Shaping a nanobody against stage III sporulation protein D

A surface that mixes oily side chains with charges of both signs poses a double problem: a binder must cover the nonpolar parts without burying a charge that has no partner. The largely helical site considered here, on stage III sporulation protein D from Eubacteriales, is such a surface. All structures are models, and every statement about binding comes from computation rather than measurement.

Target sequence: MERNIERILREARYVLENKCTVREGAKKFGVSKSTFHADITYKLKDVDKETYEKVQRLMDYHFSIRHLRGGEATKRKYKQSKTPV

Starting nanobody, 123 residues: QVQLVESGGGLVQAGGSLRLSCTASGRTLSDYVIAWFRQAPGKERDRVSAIRQPLDTLWYHDSVKGRFTISRDNAKNTVYLQMNSLKPEDTAVYYCAAAKIWDGGGEDDYDYWGQGTQVTVSS

Predicted structure:
């Protein structure tokens, strides 16, 4: 219980400080995207509602600025997984 | 398992209106990003509109902004696309899609897709 709570809070702080995606956060913490997503959504809401609301506003911000004329979304995906050429 | 079923497509005259519905079964969509995509013959499938809980943040492609309205009814587990001032260029198969974890990607982020509903706008 307490170890899970501390992990959830560290994950949430990392998301807020770095403005990272679920994919990036999951990689940082060595967990699946599903686990990270559950941690910063469902579980965080029960741990710290105020932080949960901040995380949700950040996720909404990312959603609102995404441009779906292919190239930009694709470029961000490739940048996250890019190796030097 | 989530199944998405679209309805409300059909033939309409230019300037007319249609309302598409996307109803989910198997799971609630409360934490999903729900999007409408469309694909005209010979073209790539493009996202037309999307909605994200819990704040119901909306997104519209520039080509439909001001004419289309996306909305959600969580009690009915349904997402709607109200399409007004329809143009022949809006003719396409419209798909409902759901993403549990949306990370800014295109079609690859969407886990579940409906079968599609045809919208045809005549001159």
């Amino acid at each position: 219980m307490e170890r899970n709570i501390e992990r959830i809070l560290r994950e949430a702080r990392y998301v807020l400080e770095n403005k990272c995606t679920v994919r990036e956060g999951a990689k940082k913490f060595g967990v699946s995207k599903s686990t990270f997503h559950a941690d910063i959504t469902y579980k965080l809401k029960d741990v710290d509602k105020e932080t949960y609301e901040k995380v949700q506003r950040l996720m909404d911000y990312h959603f609102s600025i995404r441009h779906l004329r292919g190239g930009e979304a694709t470029k961000r995906k490739y940048k996250q997984s890019k190796t030097p050429v | 398992q989530v199944q998405l079923v679209e309805s409300g497509g059909g033939l309409v005259q230019a300037g007319g209106s249609l309302r598409l519905s996307c109803t989910a079964s198997g799971r609630t969509l409360s934490d999903y990003v729900i999007a409408w995509f469309r694909q005209a013959p010979g073209k790539e499938r493009d996202r037309v509109s999307a909605i994200r809980q819990p704040l119901d943040t909306l997104w519209y492609h520039d080509s439909v902004k001001g004419r289309f309205t996306i909305s959600r009814d969580n009690a009915k587990n349904t997402v709607y696309l109200q399409m007004n001032s329809l143009k022949p260029e809006d003719t396409a198969v419209y798909y409902c899609a759901a993403a549990k974890i949306w990370d800014g990607g295109g079609e690859d982020d969407y886990d579940y897709w409906g079968q599609g509903t045809q919208v045809t706008v005549s001159s």

Residues are numbered sequentially along each chain, not by an antibody convention. In the starting model, the binder's V33, A50, R52, T57, W59 and W102 gather around target F63, and R52 forms a salt bridge with target D60. In CDR3, I101 lies against target V22, K33 and H37. Binder D103 rests on target T21 and V22, hydrogen-bonds to the backbone of V22 and R23, and pairs with the charge of R23, as does binder D109.

Each mutant carries one or more swaps in the binder and is compared with the reference, the best design up to that point.

For the mutant carrying D31E, R52K, L55V and D103E, predicted association with the target is disfavored relative to the reference. D31 and L55 only graze the target, but R52 and D103 both make salt bridges and hydrogen bonds. Every charge is preserved, yet the mutant has no reliable placement on the target. Side-chain geometry may therefore matter, although no single swap can be blamed.

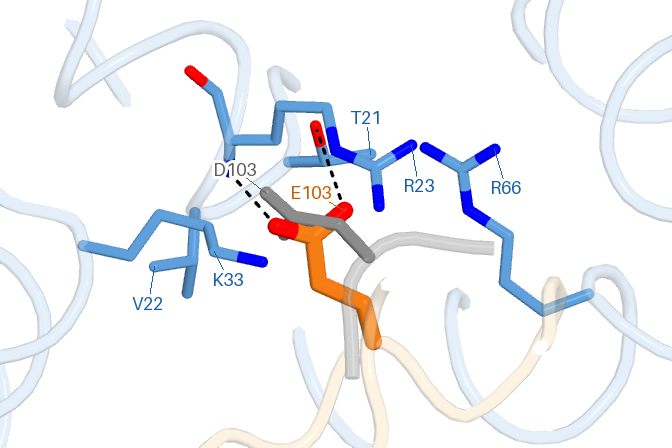
D103E is shown near target T21, V22 and R23, with the old side chain gray, the new one orange and target residues blue. These views use one predicted model apiece and draw its polar contacts as dashes; a bond that most other predictions lack is treated as absent in the text.

Relative to the reference, D103N weakens the predicted association. Asparagine has nearly the shape of aspartate, but it is neutral and trades an acceptor oxygen for a donor group. It plausibly suits the backbone of target V22 and R23 less well, though the model is too uncertain to show its contacts.

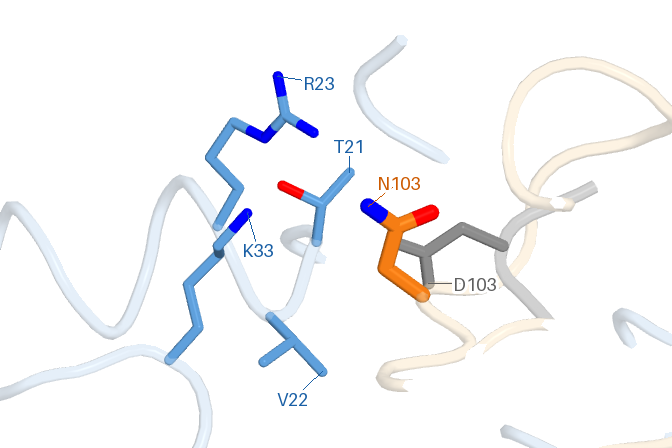
D103N is drawn with target T21, V22, R23 and K33.

With L55R in CDR2, the predicted binding verdict is an improvement. Leucine only brushes target D60, whereas arginine forms salt bridges with target E53 and D60 as the pose shifts. It also lies against target R57, a like charge, but pairing with the acids appears to outweigh that repulsion. This mutant becomes the reference.

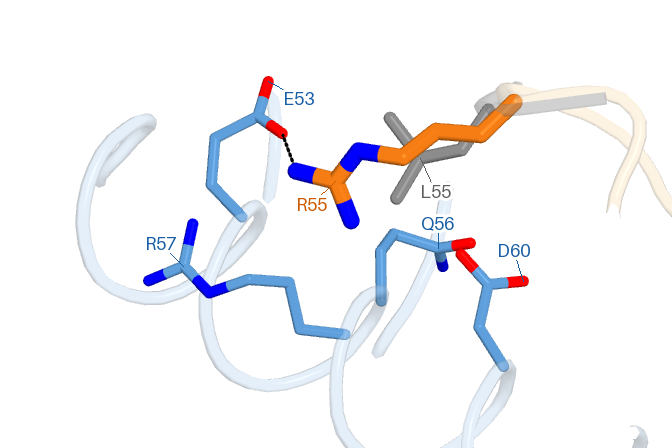
L55R is shown beside target E53, Q56, R57 and D60.

For D103N, now made alongside R55, predicted association is strongly disfavored. The aspartate's backbone hydrogen bonds and its salt bridge to target R23 again give way to an unresolved complex. The added charge pairing in CDR2 apparently cannot compensate.

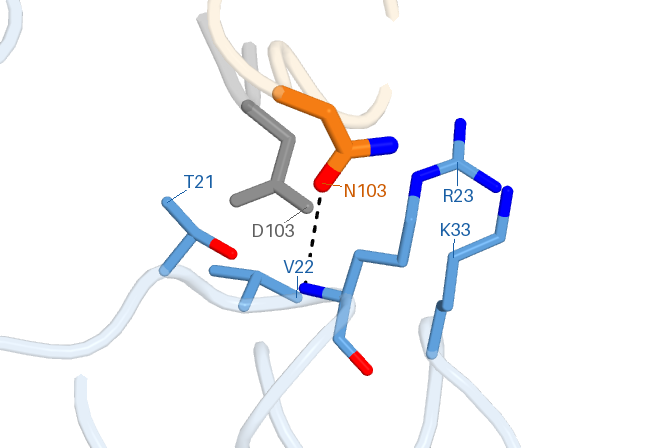
D103N appears with target T21, V22 and R23.

Together, A50I, W102Y and D103Y greatly weaken the predicted association. They enlarge a small residue facing target F63, shrink the ring lying against target H62, F63 and R66, and replace the aspartate with a bulky neutral group. No dependable pose emerges, and any of these changes could contribute.

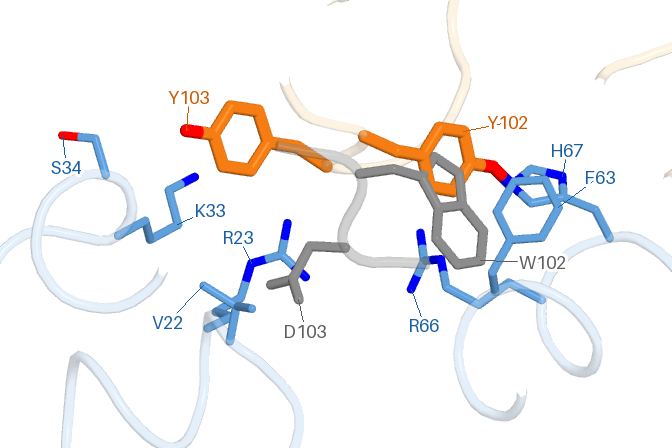
D103Y and W102Y are shown with target V22, R23, F63 and R66.

With A99G, predicted binding worsens. Neither residue at this CDR3 position keeps a contact with the target, so the contacts offer no explanation. Glycine may make the loop more flexible and costlier to hold in place.

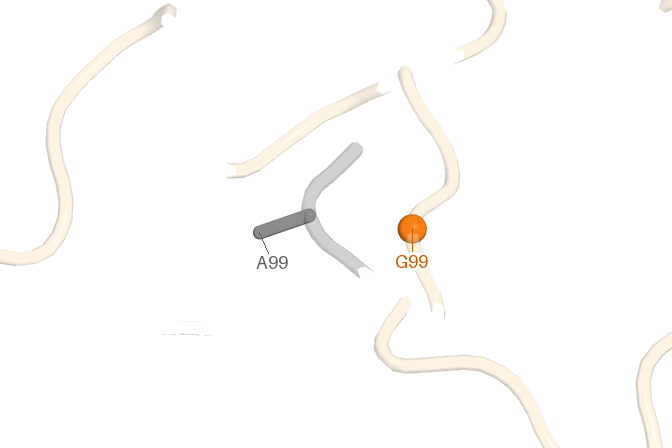
A99G is shown with no target residue close enough to be drawn.

For the mutant carrying A50G, I101L and D109G, predicted association is less favorable than for the reference. Glycine at 50 gives up most of the contact with target F63, and leucine at 101 keeps target H37 but exchanges V22 and K33 for S34. Position 109, by now out of steady contact, merely skims target R23 as glycine. In the shifted pose, binder R47 reaches F63 while R55 loses its bridge to target E53, so the cost cannot be assigned to one swap.

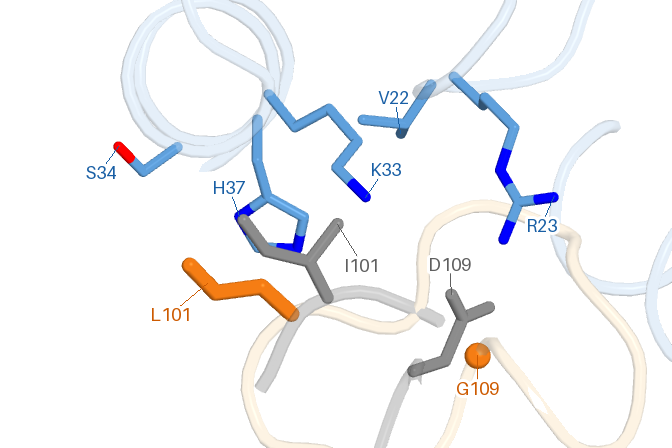
I101L and D109G are drawn with target V22, R23, S34 and H37.

Relative to the reference, I101Y weakens the predicted association. Tyrosine lies against the same target residues as isoleucine, V22, K33 and H37. The ring evidently has room, and the contacts do not reveal why it fares worse.

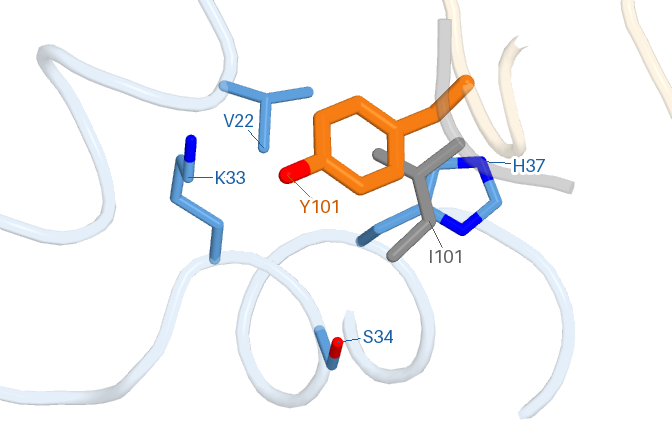
I101Y is shown against target V22, K33 and H37.

With R52L, I101V, D103E and G105I, predicted binding worsens sharply. Leucine cannot reproduce the bonds from R52 to target Q56 and D60, valine shortens the side chain at 101, and glutamate moves the charge at 103 outward. Isoleucine adds bulk where glycine just reaches target E72. The complex is too uncertain to separate these effects.

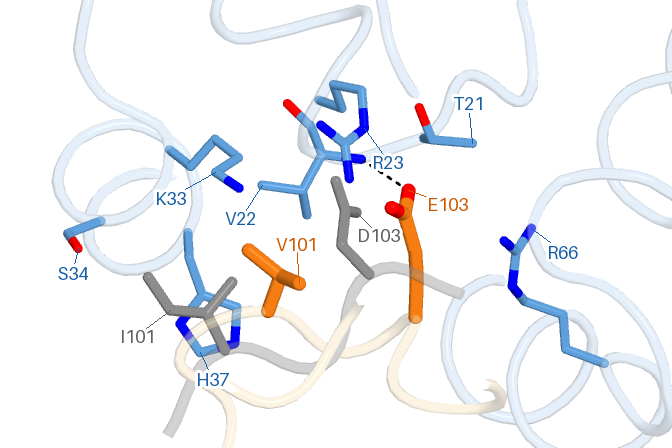
D103E and I101V appear with target V22, R23, K33 and H37.

For the mutant carrying A50W, R52K, I101T and D103S, predicted association is heavily disfavored. The swaps alter the residues around target F63 and D60 while also changing those that meet target V22. Disturbing both ends of the interface at once may explain why no credible pose is found.

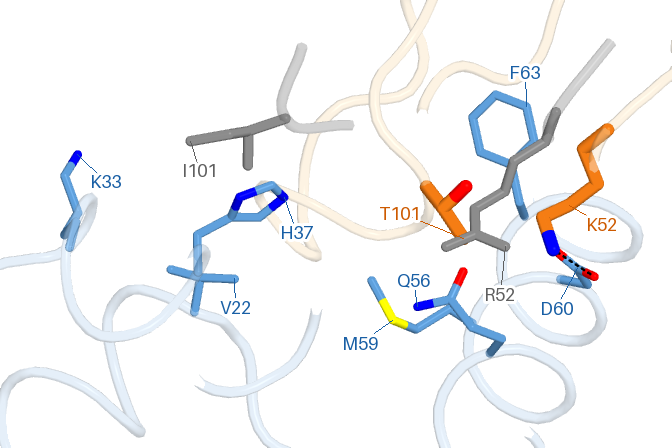
R52K and I101T are shown with target V22, H37, Q56, D60 and F63.

Relative to the reference, I101V, D103N and G105L weaken the predicted association. The binder again lacks a well-defined position on the target. Since D103N is unfavorable alone, it could account for the loss, which leaves the smaller residue at 101 and the larger one at 105 unjudged.

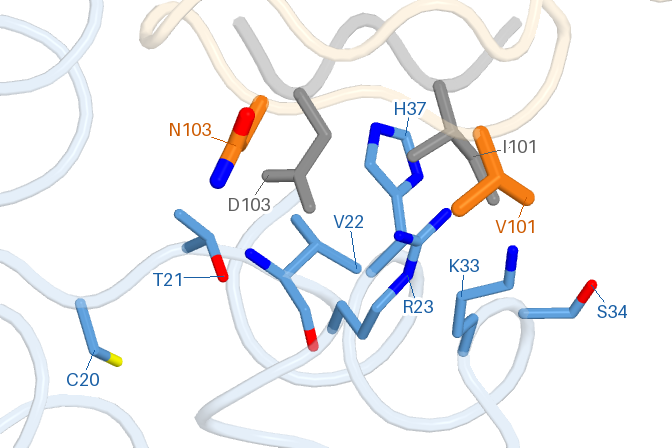
D103N and I101V are drawn with target T21, V22, R23 and H37.

With P54A, T57A, A99G and I101Y, predicted binding improves. Position 54 loses its faint contacts with target Y52 and Q56, and position 57 gives up a hydrogen bond to target D60 while still lying against D60 and F63. G99 remains out of contact, and Y101 keeps the isoleucine's partners. As the pose shifts, binder R55 settles against target Q56 and D60 and no longer sits close to the charge of target R57. Binder K100 reaches target H37, and W102 leaves F63 and R66.

A99G and I101Y are each unfavorable alone, so either the CDR2 swaps outweigh them or the changes cooperate in the new pose. All four are carried into the new reference.

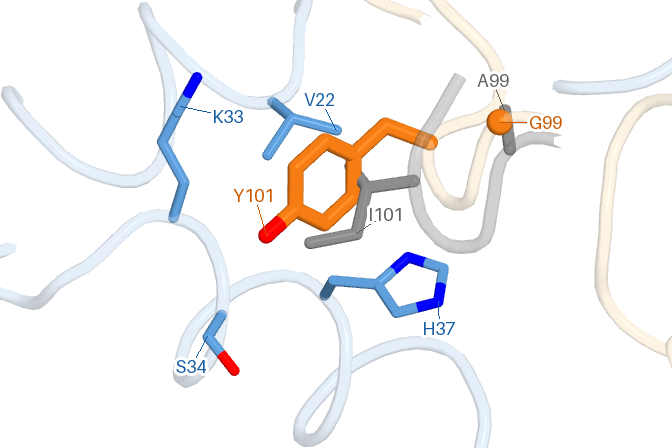
I101Y and A99G are shown with target V22, K33, S34 and H37.

For the mutant carrying Y32F, L58T and G104S, predicted association is favored over the reference. Position 32 has no lasting target contact in either form. Positions 58 and 104 lose backbone hydrogen bonds to target S64 and R66, respectively, and retain only light contact. Binder K100 gains a backbone hydrogen bond with target H37, while D31 lets go of target Y42 and A57 leaves F63. These exchanges do not clearly explain the gain, but the three swaps join the reference.

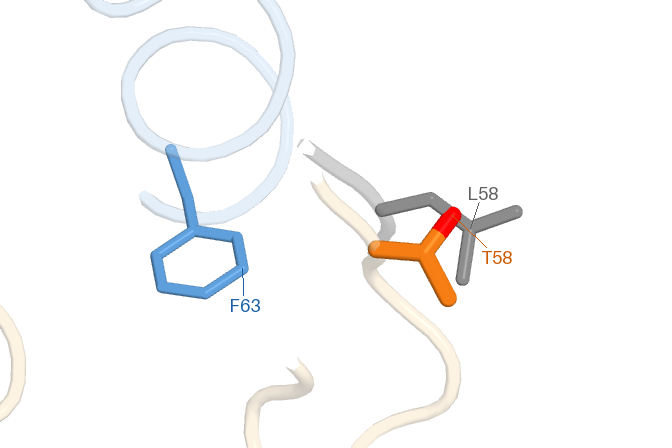
L58T is drawn near target F63.

Relative to the reference, A57L greatly weakens the predicted association. Alanine rests on target D60, and leucine extends to F63 as well. However, the pose shifts, separating binder V33 from F63 and binder R52 from target M59. The larger side chain seems to win its new contact by displacing others.

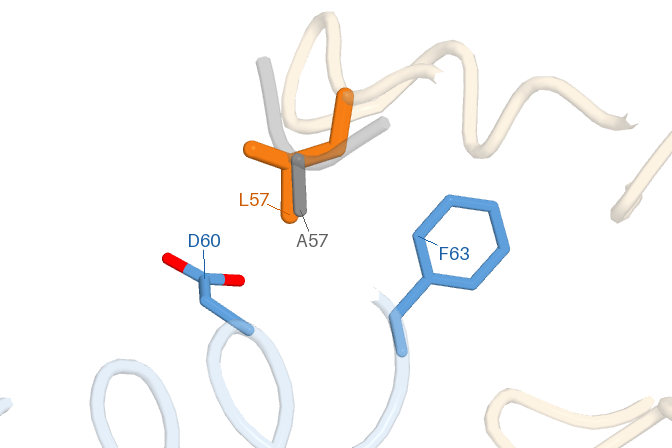
A57L is shown beside target D60 and F63.

With A57N, Y101V and D109T, predicted binding is much worse. These swaps put a larger, polar group beside target D60, remove the ring covering target V22, K33 and H37, and neutralize a residue that grazes target R66. Without a trustworthy pose, their shares of the loss remain unknown.

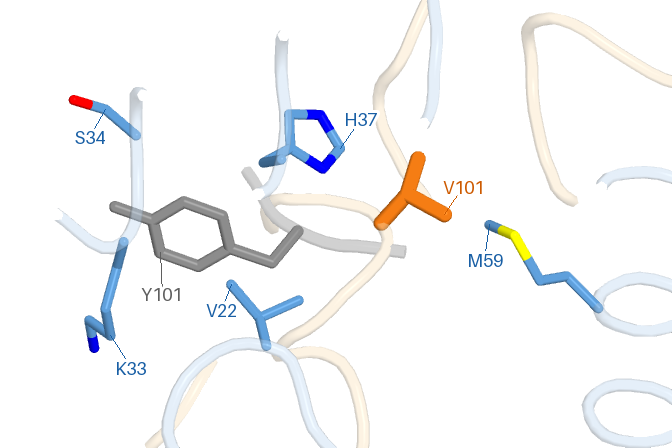
Y101V, laid onto the earlier design's pose, is shown with target V22, K33 and H37.

For the mutant carrying A50W, predicted association is strongly disfavored. Alanine sits against target F63, but tryptophan meets S64 instead. In the shifted pose, binder W102 and D103 reach F63, while V33 and R52 lose it and R47 loses target L68. The large ring probably fills space that F63 needs.

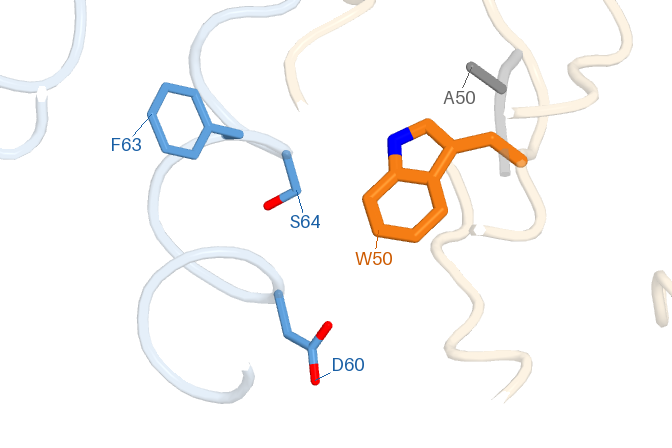
A50W is drawn with target D60, F63 and S64.

Relative to the reference, T58A leaves the predicted association essentially unchanged. Both residues touch target F63 and S64 only lightly, and binder R52 gains some contact with target D60. The threonine hydroxyl appears to contribute little, and the reference keeps T58.

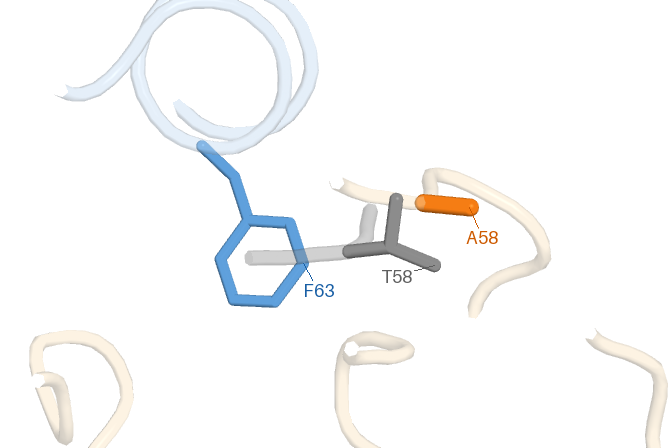
T58A appears near target F63.

With D103E, predicted binding worsens. In this reference, D103 no longer bridges to target R23. It rests on target T21 and V22, hydrogen-bonds to the V22 backbone and makes a backbone hydrogen bond with target R66. Glutamate keeps all of these, and binder W102 even gains a bond to the backbone of target C20. The contacts thus leave the loss unexplained, though a longer, more flexible side chain may cost more to fix in place.

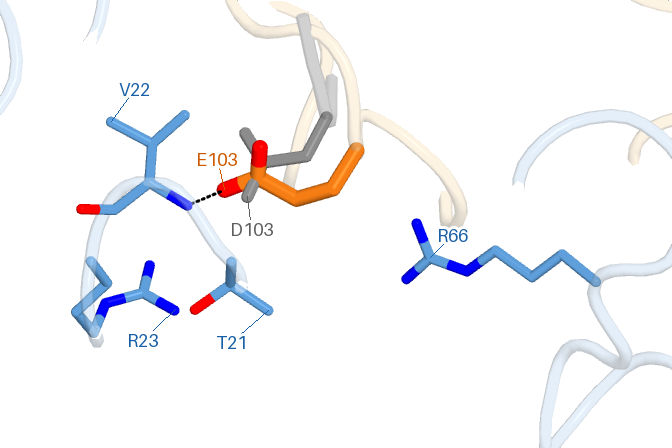
D103E is shown with target T21, V22, R23 and R66.

For the mutant carrying L29I, predicted association is favored over the reference. Neither isomer maintains contact with the target, so any benefit is presumably indirect, perhaps through the shape of CDR1. The swap is kept.

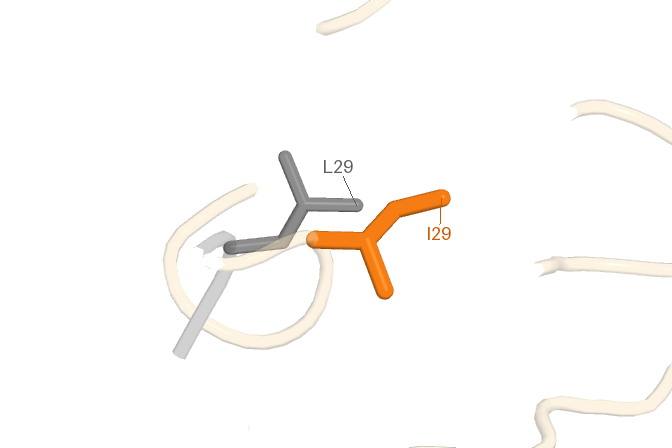
L29I is shown with no target residue near enough to be drawn.

This last mutant is the best design overall, with a confidently modelled interface and predicted binding far better than that of the start. It carries L29I, Y32F, P54A, L55R, T57A, L58T, A99G, I101Y and G104S.

Final sequence: QVQLVESGGGLVQAGGSLRLSCTASGRTISDFVIAWFRQAPGKERDRVSAIRQARDATWYHDSVKGRFTISRDNAKNTVYLQMNSLKPEDTAVYYCAAGKYWDSGGEDDYDYWGQGTQVTVSS

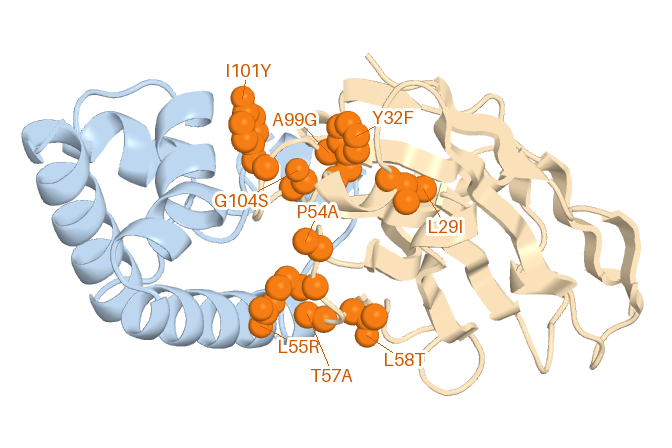
The whole final complex is shown with the target pale blue, the binder pale orange and the side chains that differ from the start as orange spheres.

The predictions favor a binder that combines positive charge near target D60 with a close fit around target F63. Binder R52 and R55 both pair with D60 and contact Q56, although only the arginine at 55 is tested on its own. Binder V33, A50, R52 and W59 surround F63, with W59 and framework R47 extending to target L68. Small residues suit positions 50 and 57, where tryptophan and leucine, respectively, are strongly disfavored.

In CDR3, the favored design places Y101 against target V22, K33 and H37, and W102 against target V22, F36, H37, I40, T41 and M59. The tyrosine is supported only in the company of other swaps. Position 103 calls for aspartate, a short acid that bonds to the target backbone at V22, and even asparagine and glutamate are predicted to weaken binding. Beyond these positions, the predictions favor keeping I29 despite its lack of target contact, and avoiding added bulk that gains a contact by pushing the rest of the interface out of place.